# An antibody Fv against ribosome-binding factor A

The target was bacterial ribosome-binding factor A, whose residues take no prefix: MASIRCERVSTLLQKEIGEILLKGLRDPRIGFVTVTGVEVTKDMRSAKVFVSILGDALVKKETMEALHHARPYIQNQLGTRIRLRFMPILHFYLDESGERGARIESLIQKLHLETK

The starting Fv, its heavy (H:) and light (L:) chains each numbered sequentially, was: VH: QVQLVQSGAEVKKPGASVKVSCKASGYYFVRYGTSWVRQAPGQGIEWMGWIIDGIRMTNYAQKVQGRVTMTTDRSTSTAYMDLRSLRSDDTAVYYCARDELKYTNGNLDWYPMDVWGQGTTVTVSS VL: DVVMTQSPLSLPVTLGQPASISCRSSQSVVDSDGNTNLNWFQQRPGQSPRRLIYKVSNRDSGVPDRFSGSGSGTDFTLKISRVEAEDVGFYYCMQNNQIPWTFGGGTKVEIK

The predicted pose of the binder on its target:
């Protein structure tokens, strides 16, 4: 139960954080963001939140800064949506990994071709 | 208040160029697209292309490909449409319109042309 | 290119009576996510176009509820339940499923 719990919490956090970002925040710089993964520590004290951002380098930087400033609000919203004994402290990281690159390239192709 | 304000009417000779501006206000310009369309006298509406400032991407209708350049100035929240090698059949009212994009879970969804500029009349005559 | 065919081209209507405008696309405007990318615009005399409806049936803010959209696949309808004097003008359907984005030829709504 406890050791499998980290994987379940990571999956739950990814879903719930994604929904909070989808609903939108007051900071308009937070947009074009997808949560691509969450890694929770075994003691559940912190969580790494990986995000992909659609935009140029300056837009990615501004969006990451906005996410950092919105962290207390996002953590508060999580507290109303899920119950954990200790809510992990969130840390946001830009995901530019090759593992997730296929989703971004598919989106770029949709923008160029509009084949849908 | 969301608003698009376009530059004034232009009269041009065949072979010249025209550059129409579209100043956006009341929204975060970077996160939206801007479409350009035109309407010739007594005719319907023709889409020319879109530009998205935040991802630095454009897409042009093939009919105007090679003659059109769309740009943005992020510091002034202004979109531009430059149409070159003008012909008499380019005589039209040119509109800019805002395109909303929603990007969630790796998917892009368009909500096109929710706010329009007032139009810019371009007349091409010898 | 996706061709959008509207009918009728001209629609004289008595005030307070219903109006119905048809739009047919030459191919499906449904994307791979199941969204139907069909929109309706109104252009009053001397004005810029205004979006009325997006995604087939969703009214924009400030659009009266007498306007409704319906349809699926390639066949779409804009209905005005009770035409008012301010509804005079041109109505256009538009698809944004494929580049180039294309408009119908328009339907002129006029009183009587």
């Amino acid at each position: 139960m406890a050791s499998i719990r980290c994987e379940r919490v990571s999956t739950l956090l990814q879903k719930e954080i994604g929904e909070i970002l989808l609903k939108g925040l007051r900071d308009p710089r937070i947009g074009f963001v997808t949560v691509t993964g969450v890694e929770v520590t075994k003691d559940m004290r912190s969580a790494k939140v990986f995000v992909s951002i659609l935009g140029d380098a300056l837009v990615k930087k501004e969006t990451m800064e906005a996410l950092h400033h919105a962290r207390p609000y996002i953590q508060n919203q999580l507290g109303t949506r899920i119950r954990l004994r200790f809510m992990p402290i969130l840390h946001f990281y830009l995901d530019e990994s090759g593992e997730r690159g296929a989703r971004i390239e598919s989106l770029i192709q949709k923008l160029h071709l509009e084949t849908k | 208040q969301v608003q698009l304000v376009q530059s004034g009417a232009e009269v041009k000779k065949p072979g010249a160029s025209v550059k129409v501006s579209c100043k956006a206000s009341g929204y975060y310009f970077v996160r939206y697209g801007t479409s350009w369309v035109r309407q010739a006298p007594g005719q319907g509406i023709e889409w020319m292309g879109w530009i998205i400032d935040g991802i630095r991407m454009t897409n042009y209708a093939q009919k105007v490909q090679g003659r059109v350049t769309m740009t943005t100035d992020r510091s002034t929240s202004t979109a531009y449409m430059d149409l070159r090698s003008l012909r008499s059949d380019d005589t039209a009212v040119y509109y800019c319109a805002r395109d909303e994009l929603k990007y969630t879970n790796g998917n892009l969804d368009w909500y096109p042309m929710d706010v329009w500029g007032q139009g810019t009349t371009v007349t091409v005559s010898s | 290119d996706v061709v959008m065919t509207q009918s009728p081209l001209s629609l004289p209507v008595t005030l307070g009576q219903p109006a119905s405008i048809s739009c047919r696309s030459s191919q499906s405007v449904v994307d791979s996510d199941g969204n139907t990318n069909l929109n309706w615009f109104q252009q009053r005399p001397g004005q810029s176009p205004r979006r009325l409806i997006y995604k087939v049936s969703n009214r924009d803010s400030g659009v009266p509820d007498r306007f409704s959209g319906s349809g699926s696949g390639t066949d779409f309808t804009l209905k005005i339940s009770r035409v008012e004097a301010e509804d005079v003008g041109f109505y256009y359907c538009m698809q944004n499923n494929q580049i180039p984005w294309t408009f119908g030829g328009g339907t002129k709504v006029e009183i009587k």

Every structure and every effect on binding you will meet here was predicted by computation, not measured.

## H:threonine 104 to isoleucine, L:glutamine 98 to isoleucine

What these two mutations did, basically, was boost predicted binding by a large margin, and the pair became our reference. In CDR-H3, H:Thr104 had rested against Leu22. The pose shifted, and H:Ile104 nestled among Gly18, Leu21, Leu22, Gly31 and Val33, while H:Tyr103 gained a backbone hydrogen bond to Gly31. In CDR-L3, H:Ile104's companion mutation gave up a faint touch on Glu114 and Lys116. Filling a greasy patch with isoleucine is the tempting explanation, but neither mutation was tested alone.

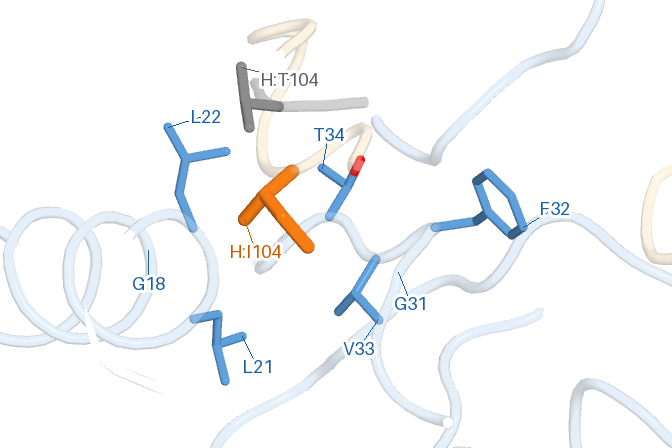
H:threonine 104 to isoleucine near the target's Leu21, Leu22 and Val33, with the old side chain gray, the new one orange and target residues blue. The close-ups each come from a single predicted structure, whose polar contacts are dashed; the text follows the consensus of the predictions, so the two can differ.

## H:arginine 31 to valine, L:serine 32 to aspartate

The short version for this step: likely no change in binding, so we kept the reference. In CDR-H1, arginine had lain against Pro28 and Arg29, and valine lay against Pro28 and Phe32. In CDR-L1, serine's hydrogen bond to Lys110 gave way to an aspartate that only grazed Lys110 and Leu113. Notice that a negative charge near a lysine did not guarantee a salt bridge.

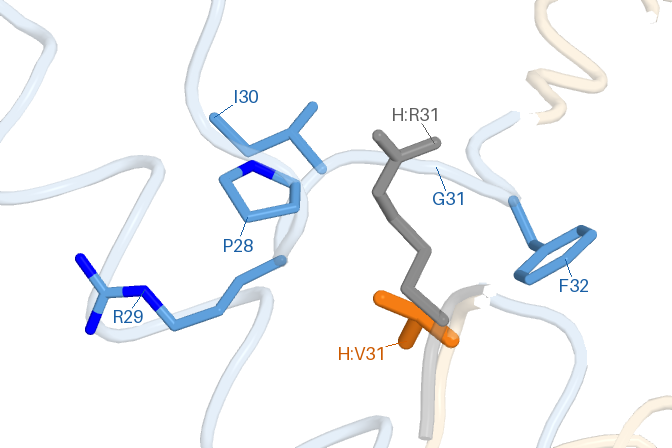
H:arginine 31 to valine beside the target's Pro28, Arg29 and Phe32.

## H:asparagine 59 to lysine, L:isoleucine 98 to methionine

These mutations likely made the Fv a looser binder than the reference, and we dropped them. Locally, things looked fine: the lysine in CDR-H2 kept asparagine's hydrogen bond to His112, and methionine reached Lys116, where isoleucine had held nothing steadily. But H:Ile104 came off Gly31, and H:Leu108 came off Leu107. Perhaps a gain at the edge could not pay for looser central packing.

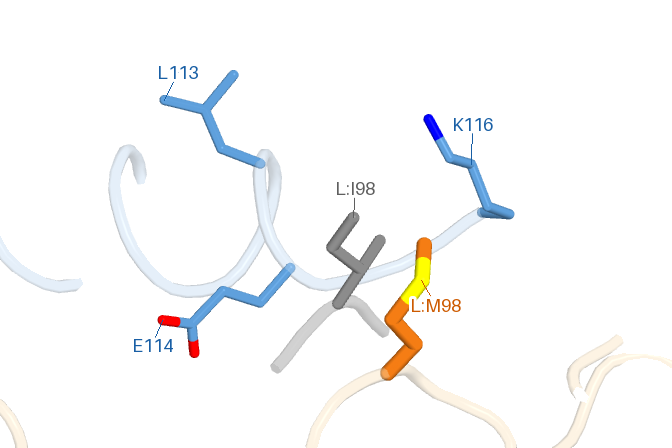
L:isoleucine 98 to methionine near the target's Leu113, Glu114 and Lys116.

## H:glycine 106 to serine, H:aspartate 109 to serine

Our summary for the two serines: a predicted setback, so the reference stood. Both sat in CDR-H3. H:Ser106 preserved glycine's backbone hydrogen bond to Lys110, while H:Ser109 lost aspartate's light touch on Leu22 and Lys23. The loop may have needed glycine's flexibility, or the negative charge near Lys23; the contacts did not settle it.

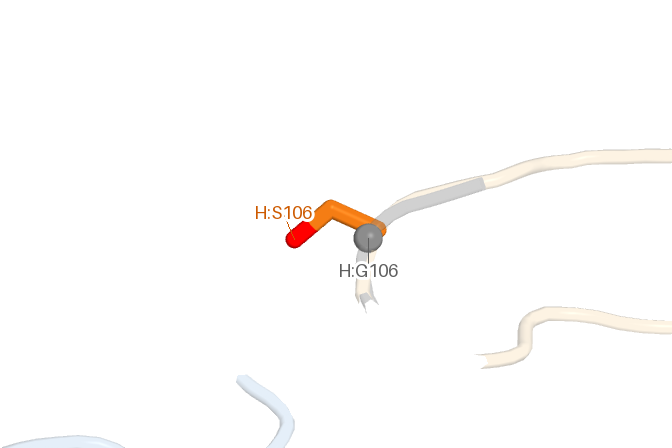
H:glycine 106 to serine, with no target residue near enough to draw.

## H:asparagine 107 to leucine, H:aspartate 109 to phenylalanine

For this variant, predicted affinity came out far lower than the reference's, and we set it aside. H:Asn107 had packed against Leu22, with H:Asp109 brushing Leu22 and Lys23. You might expect greasier side chains to suit that leucine, yet neither found a lasting contact. The pose moved, and despite new CDR-H1 contacts, the framework's H:Arg74 lost its salt bridge to Asp56 and H:Lys102 its hydrogen bond to the Leu25 backbone. The polar originals may have helped shape the loop.

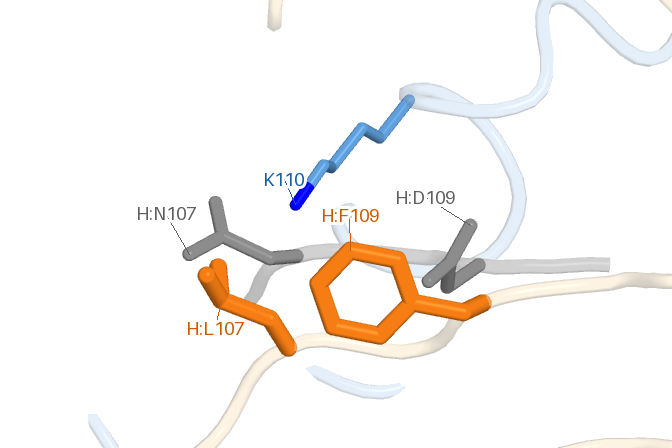
H:asparagine 107 to leucine and H:aspartate 109 to phenylalanine near the target's Lys110, with the old binder laid onto the new pose.

## H:asparagine 105 to aspartate, H:glycine 106 to serine

Introduced into the reference, this pair produced a loss in predicted binding and was not kept. Aspartate retained asparagine's hydrogen bonds to the backbone of Val33 and Val35, and serine retained the bond to Lys110, so the contacts offered no explanation. The same serine had now figured in two setbacks, which made it a suspect, though it never appeared alone.

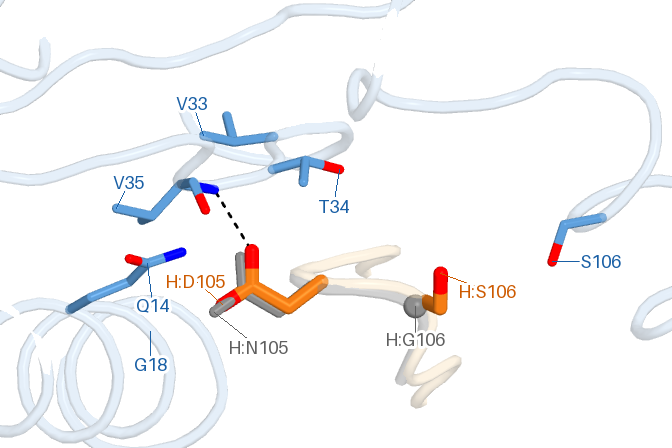
H:asparagine 105 to aspartate and H:glycine 106 to serine near the target's Val33, Thr34 and Val35.

## H:valine 30 to isoleucine

What this mutation did, basically, was leave predicted binding about as it was, and the reference with it. The CDR-H1 valine had skimmed Val59, and isoleucine skimmed Leu58, Val59 and Glu62. One extra carbon at the rim apparently buried too little surface to matter.

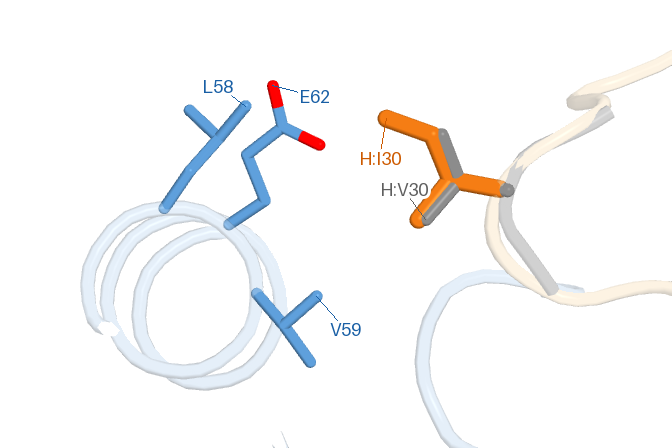
H:valine 30 to isoleucine beside the target's Leu58, Val59 and Glu62.

## H:tyrosine 103 to arginine, H:isoleucine 104 to tryptophan

The short version here: likely much worse binding, and we discarded the pair. H:Tyr103 had paired its backbone with Gly31 and Val33 and packed against Phe32, Leu54 and Leu107. In a shifted pose, arginine kept only Leu107 and added a hydrogen bond to Thr34. Tryptophan held only Leu22 from isoleucine's patch, and H:Asn105 let go of Val33 and Val35. Charge on a hydrophobic surface, excess bulk, or both probably pried the loop off the target's strand.

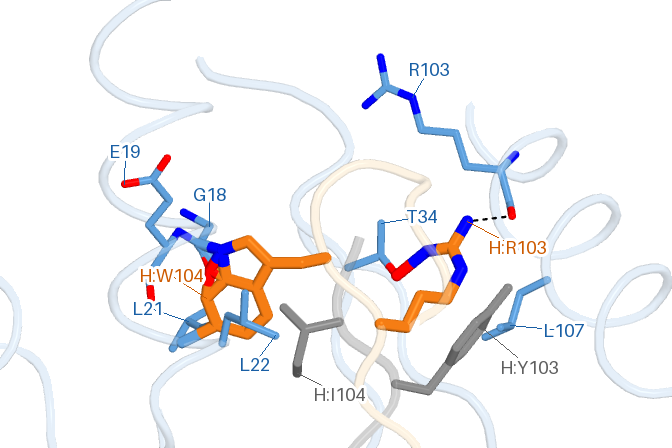
H:tyrosine 103 to arginine and H:isoleucine 104 to tryptophan near the target's Leu22, Thr34 and Leu107.

## H:tyrosine 103 to phenylalanine

Removing just the hydroxyl likely made the Fv a looser binder, so tyrosine stayed. Phenylalanine kept the backbone bonds and the packing, and even added Ser106, although H:Leu108 slipped off Leu107. The hydroxyl had shown no hydrogen bond to the target, so any role in positioning the loop remained a guess.

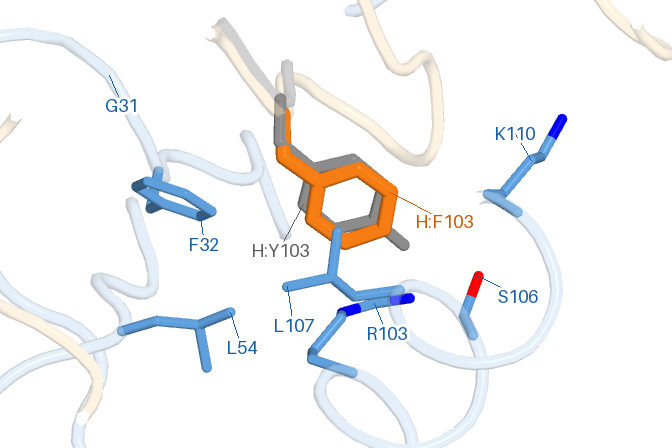
H:tyrosine 103 to phenylalanine among the target's Phe32, Leu54, Ser106 and Leu107.

## H:glutamate 100 to tryptophan

Our summary for this mutation: a predicted improvement, and it entered the reference. Curiously, neither glutamate nor tryptophan touched the target steadily from this spot early in CDR-H3. What changed lay elsewhere: L:Ile99 gained a backbone hydrogen bond with Leu111, while H:Arg31 left Arg29. The benefit may have been indirect, through the way the loops settled.

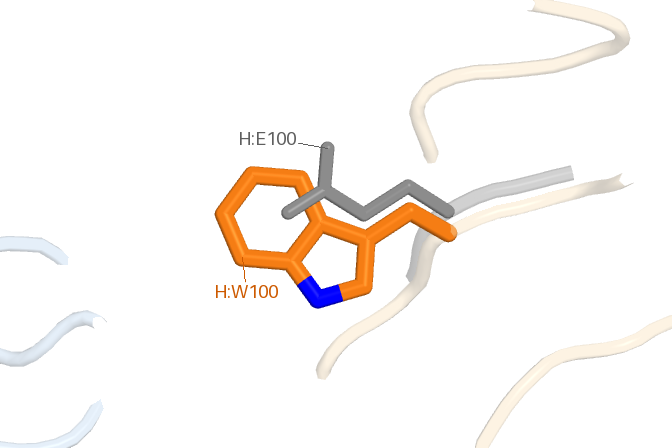
H:glutamate 100 to tryptophan, with no target residue within drawing range.

## H:tyrosine 28 to phenylalanine, L:aspartate 33 to tyrosine

With these CDR-H1 and CDR-L1 mutations, predicted affinity was similar to the reference's, and we did not adopt them. Phenylalanine still packed against Arg29 and Glu62, but lost Pro28 and the hydrogen bond to Glu62. L:Tyr33 traded aspartate's salt bridge with Lys110 for a hydrogen bond to Glu19 and packing on Leu22 and Lys23. Meanwhile, L:Ile99 released Leu111 and His112. Gains and losses seemed to cancel.

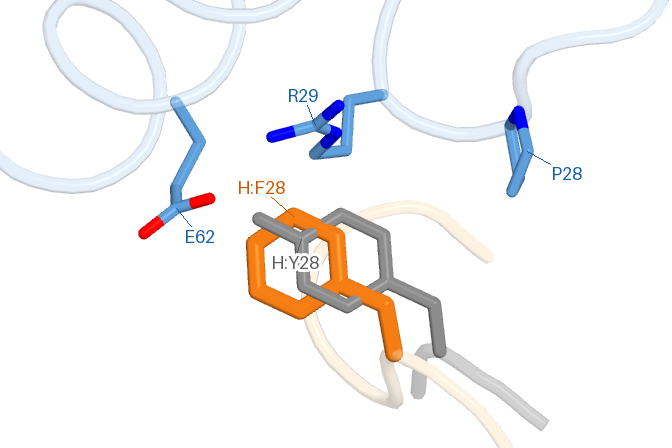
H:tyrosine 28 to phenylalanine beside the target's Pro28, Arg29 and Glu62.

## H:arginine 31 to valine, H:tryptophan 110 to arginine

Introduced into the reference, these mutations produced a gain in predicted binding, and both were carried forward. H:Arg31 had hydrogen-bonded to the Pro28 backbone and packed against Pro28, Gly31 and Phe32; valine simply leaned on Pro28 and Arg29. In CDR-H3, tryptophan had covered Leu111, whereas arginine only grazed it and Lys110.

So both positions made less contact, but others moved in: H:Met57 onto Leu111, H:Trp100 onto Arg26 and H:Leu101 onto Leu107. That repacking may have outweighed lost hydrogen bonds to His112 and Lys110. The valine had appeared in a neutral step earlier, but with another partner and reference, so we could not assign the credit.

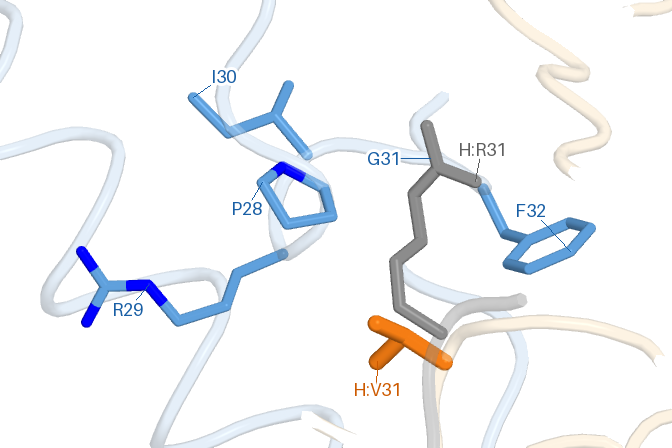
H:arginine 31 to valine next to the target's Pro28, Arg29, Gly31 and Phe32.

## H:tyrosine 103 to isoleucine

What this mutation did, basically, was reduce predicted binding, so tyrosine stayed again. Isoleucine kept the backbone bonds, Phe32 and Leu107, and picked up Leu111, but lost Leu54 and Ala102. In CDR-H2, H:Ile55 and H:Met57 also came away from the target's Ile104. Given the phenylalanine result, hydrophobicity alone seemed insufficient; the site apparently suited the whole tyrosine, ring and hydroxyl together.

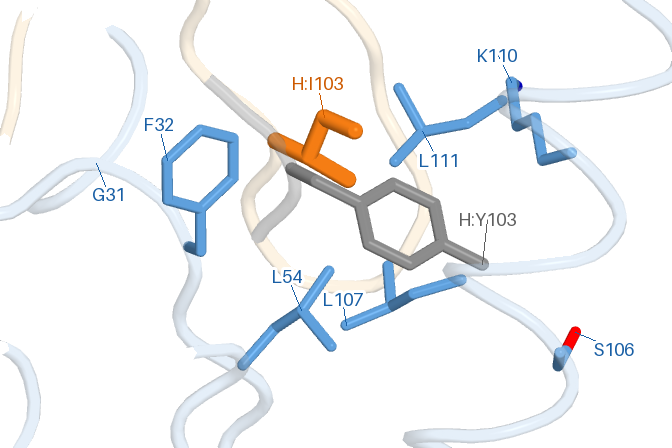
H:tyrosine 103 to isoleucine among the target's Phe32, Leu54, Leu107 and Leu111.

## H:arginine 56 to glycine, H:asparagine 105 to phenylalanine

The short version for these two: likely far worse binding, so neither was kept. At H:56, in CDR-H2, neither residue made a stable contact. At H:105, phenylalanine merely rested on Thr34, forfeiting asparagine's hydrogen bonds to Val33 and Val35, and H:Ile104 lost Gly18. Disrupted pairing with the strand was the likelier cause, though glycine could also have loosened CDR-H2.

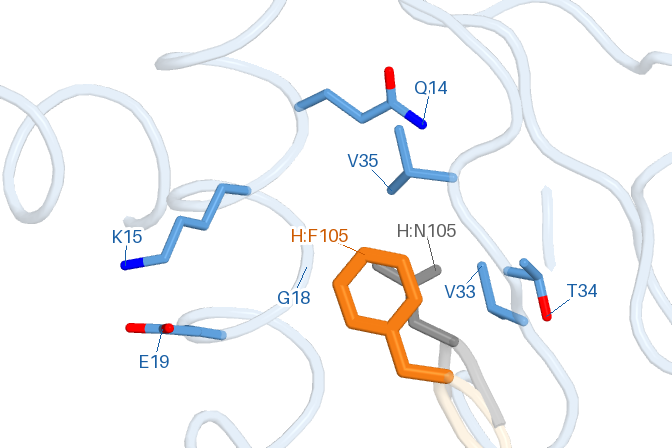
H:asparagine 105 to phenylalanine beside the target's Val33, Thr34 and Val35.

## H:aspartate 109 to glycine, L:isoleucine 99 to leucine

This pair likely made the Fv a looser binder, and the reference held. By now H:Asp109 packed against Leu22 and formed a salt bridge with Lys23; glycine scarcely reached Leu22. L:Asn35 also lost its hydrogen bond to Lys23. In CDR-L3, leucine reproduced isoleucine's contacts with Leu111 and His112, so suspicion fell mainly on the missing aspartate.

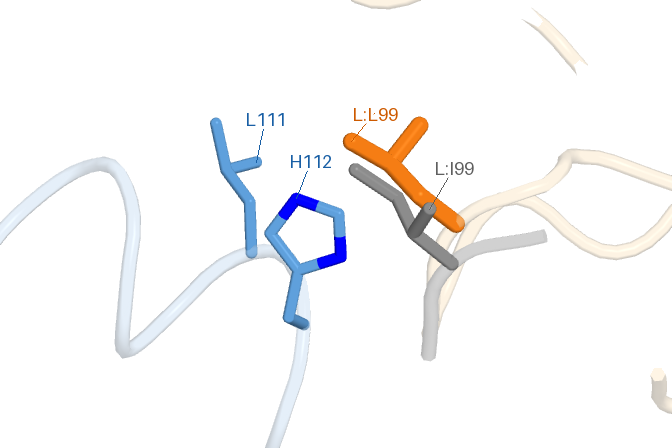
L:isoleucine 99 to leucine against the target's Leu111 and His112.

## The resulting design

The best design was predicted to bind far better than the start, with a confidently modelled interface. It carried H:Val31, H:Trp100, H:Ile104, H:Arg110 and L:Ile98.

Its sequence was: VH: QVQLVQSGAEVKKPGASVKVSCKASGYYFVVYGTSWVRQAPGQGIEWMGWIIDGIRMTNYAQKVQGRVTMTTDRSTSTAYMDLRSLRSDDTAVYYCARDWLKYINGNLDRYPMDVWGQGTTVTVSS VL: DVVMTQSPLSLPVTLGQPASISCRSSQSVVDSDGNTNLNWFQQRPGQSPRRLIYKVSNRDSGVPDRFSGSGSGTDFTLKISRVEAEDVGFYYCMQNNIIPWTFGGGTKVEIK

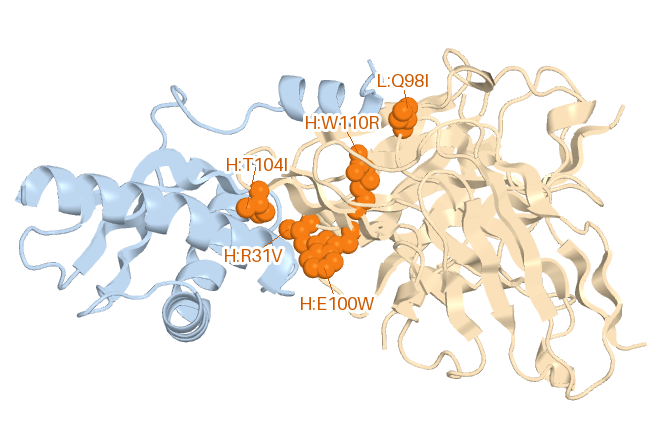
The whole final complex, with the target pale blue, the binder pale orange and side chains that differ from the start as orange spheres.

## What the target wanted

So what should you take home? The predictions favored a CDR-H3 whose backbone paired with Gly31 and Val33. They favored tyrosine at H:103 against Phe32, Leu54 and Leu107, a medium-sized aliphatic side chain at H:104 against Leu21, Leu22 and Val33, and a small polar asparagine at H:105 beside Val35.

Around that core, the best model covered Leu107 and Leu111 with hydrophobic residues such as H:Met57 and H:Leu108. Salt bridges joined H:Asp109 to Lys23, L:Asp33 to Lys110 and H:Arg74 to Asp56. Tryptophan beat glutamate at H:100, and CDR-H1 tolerated several changes.

The predictions argued against replacing H:Tyr103, even conservatively. With the caution that these came from paired mutations, they also disfavored big aromatics at H:104 or H:105, serine at H:106, leucine at H:107 and giving up H:Asp109.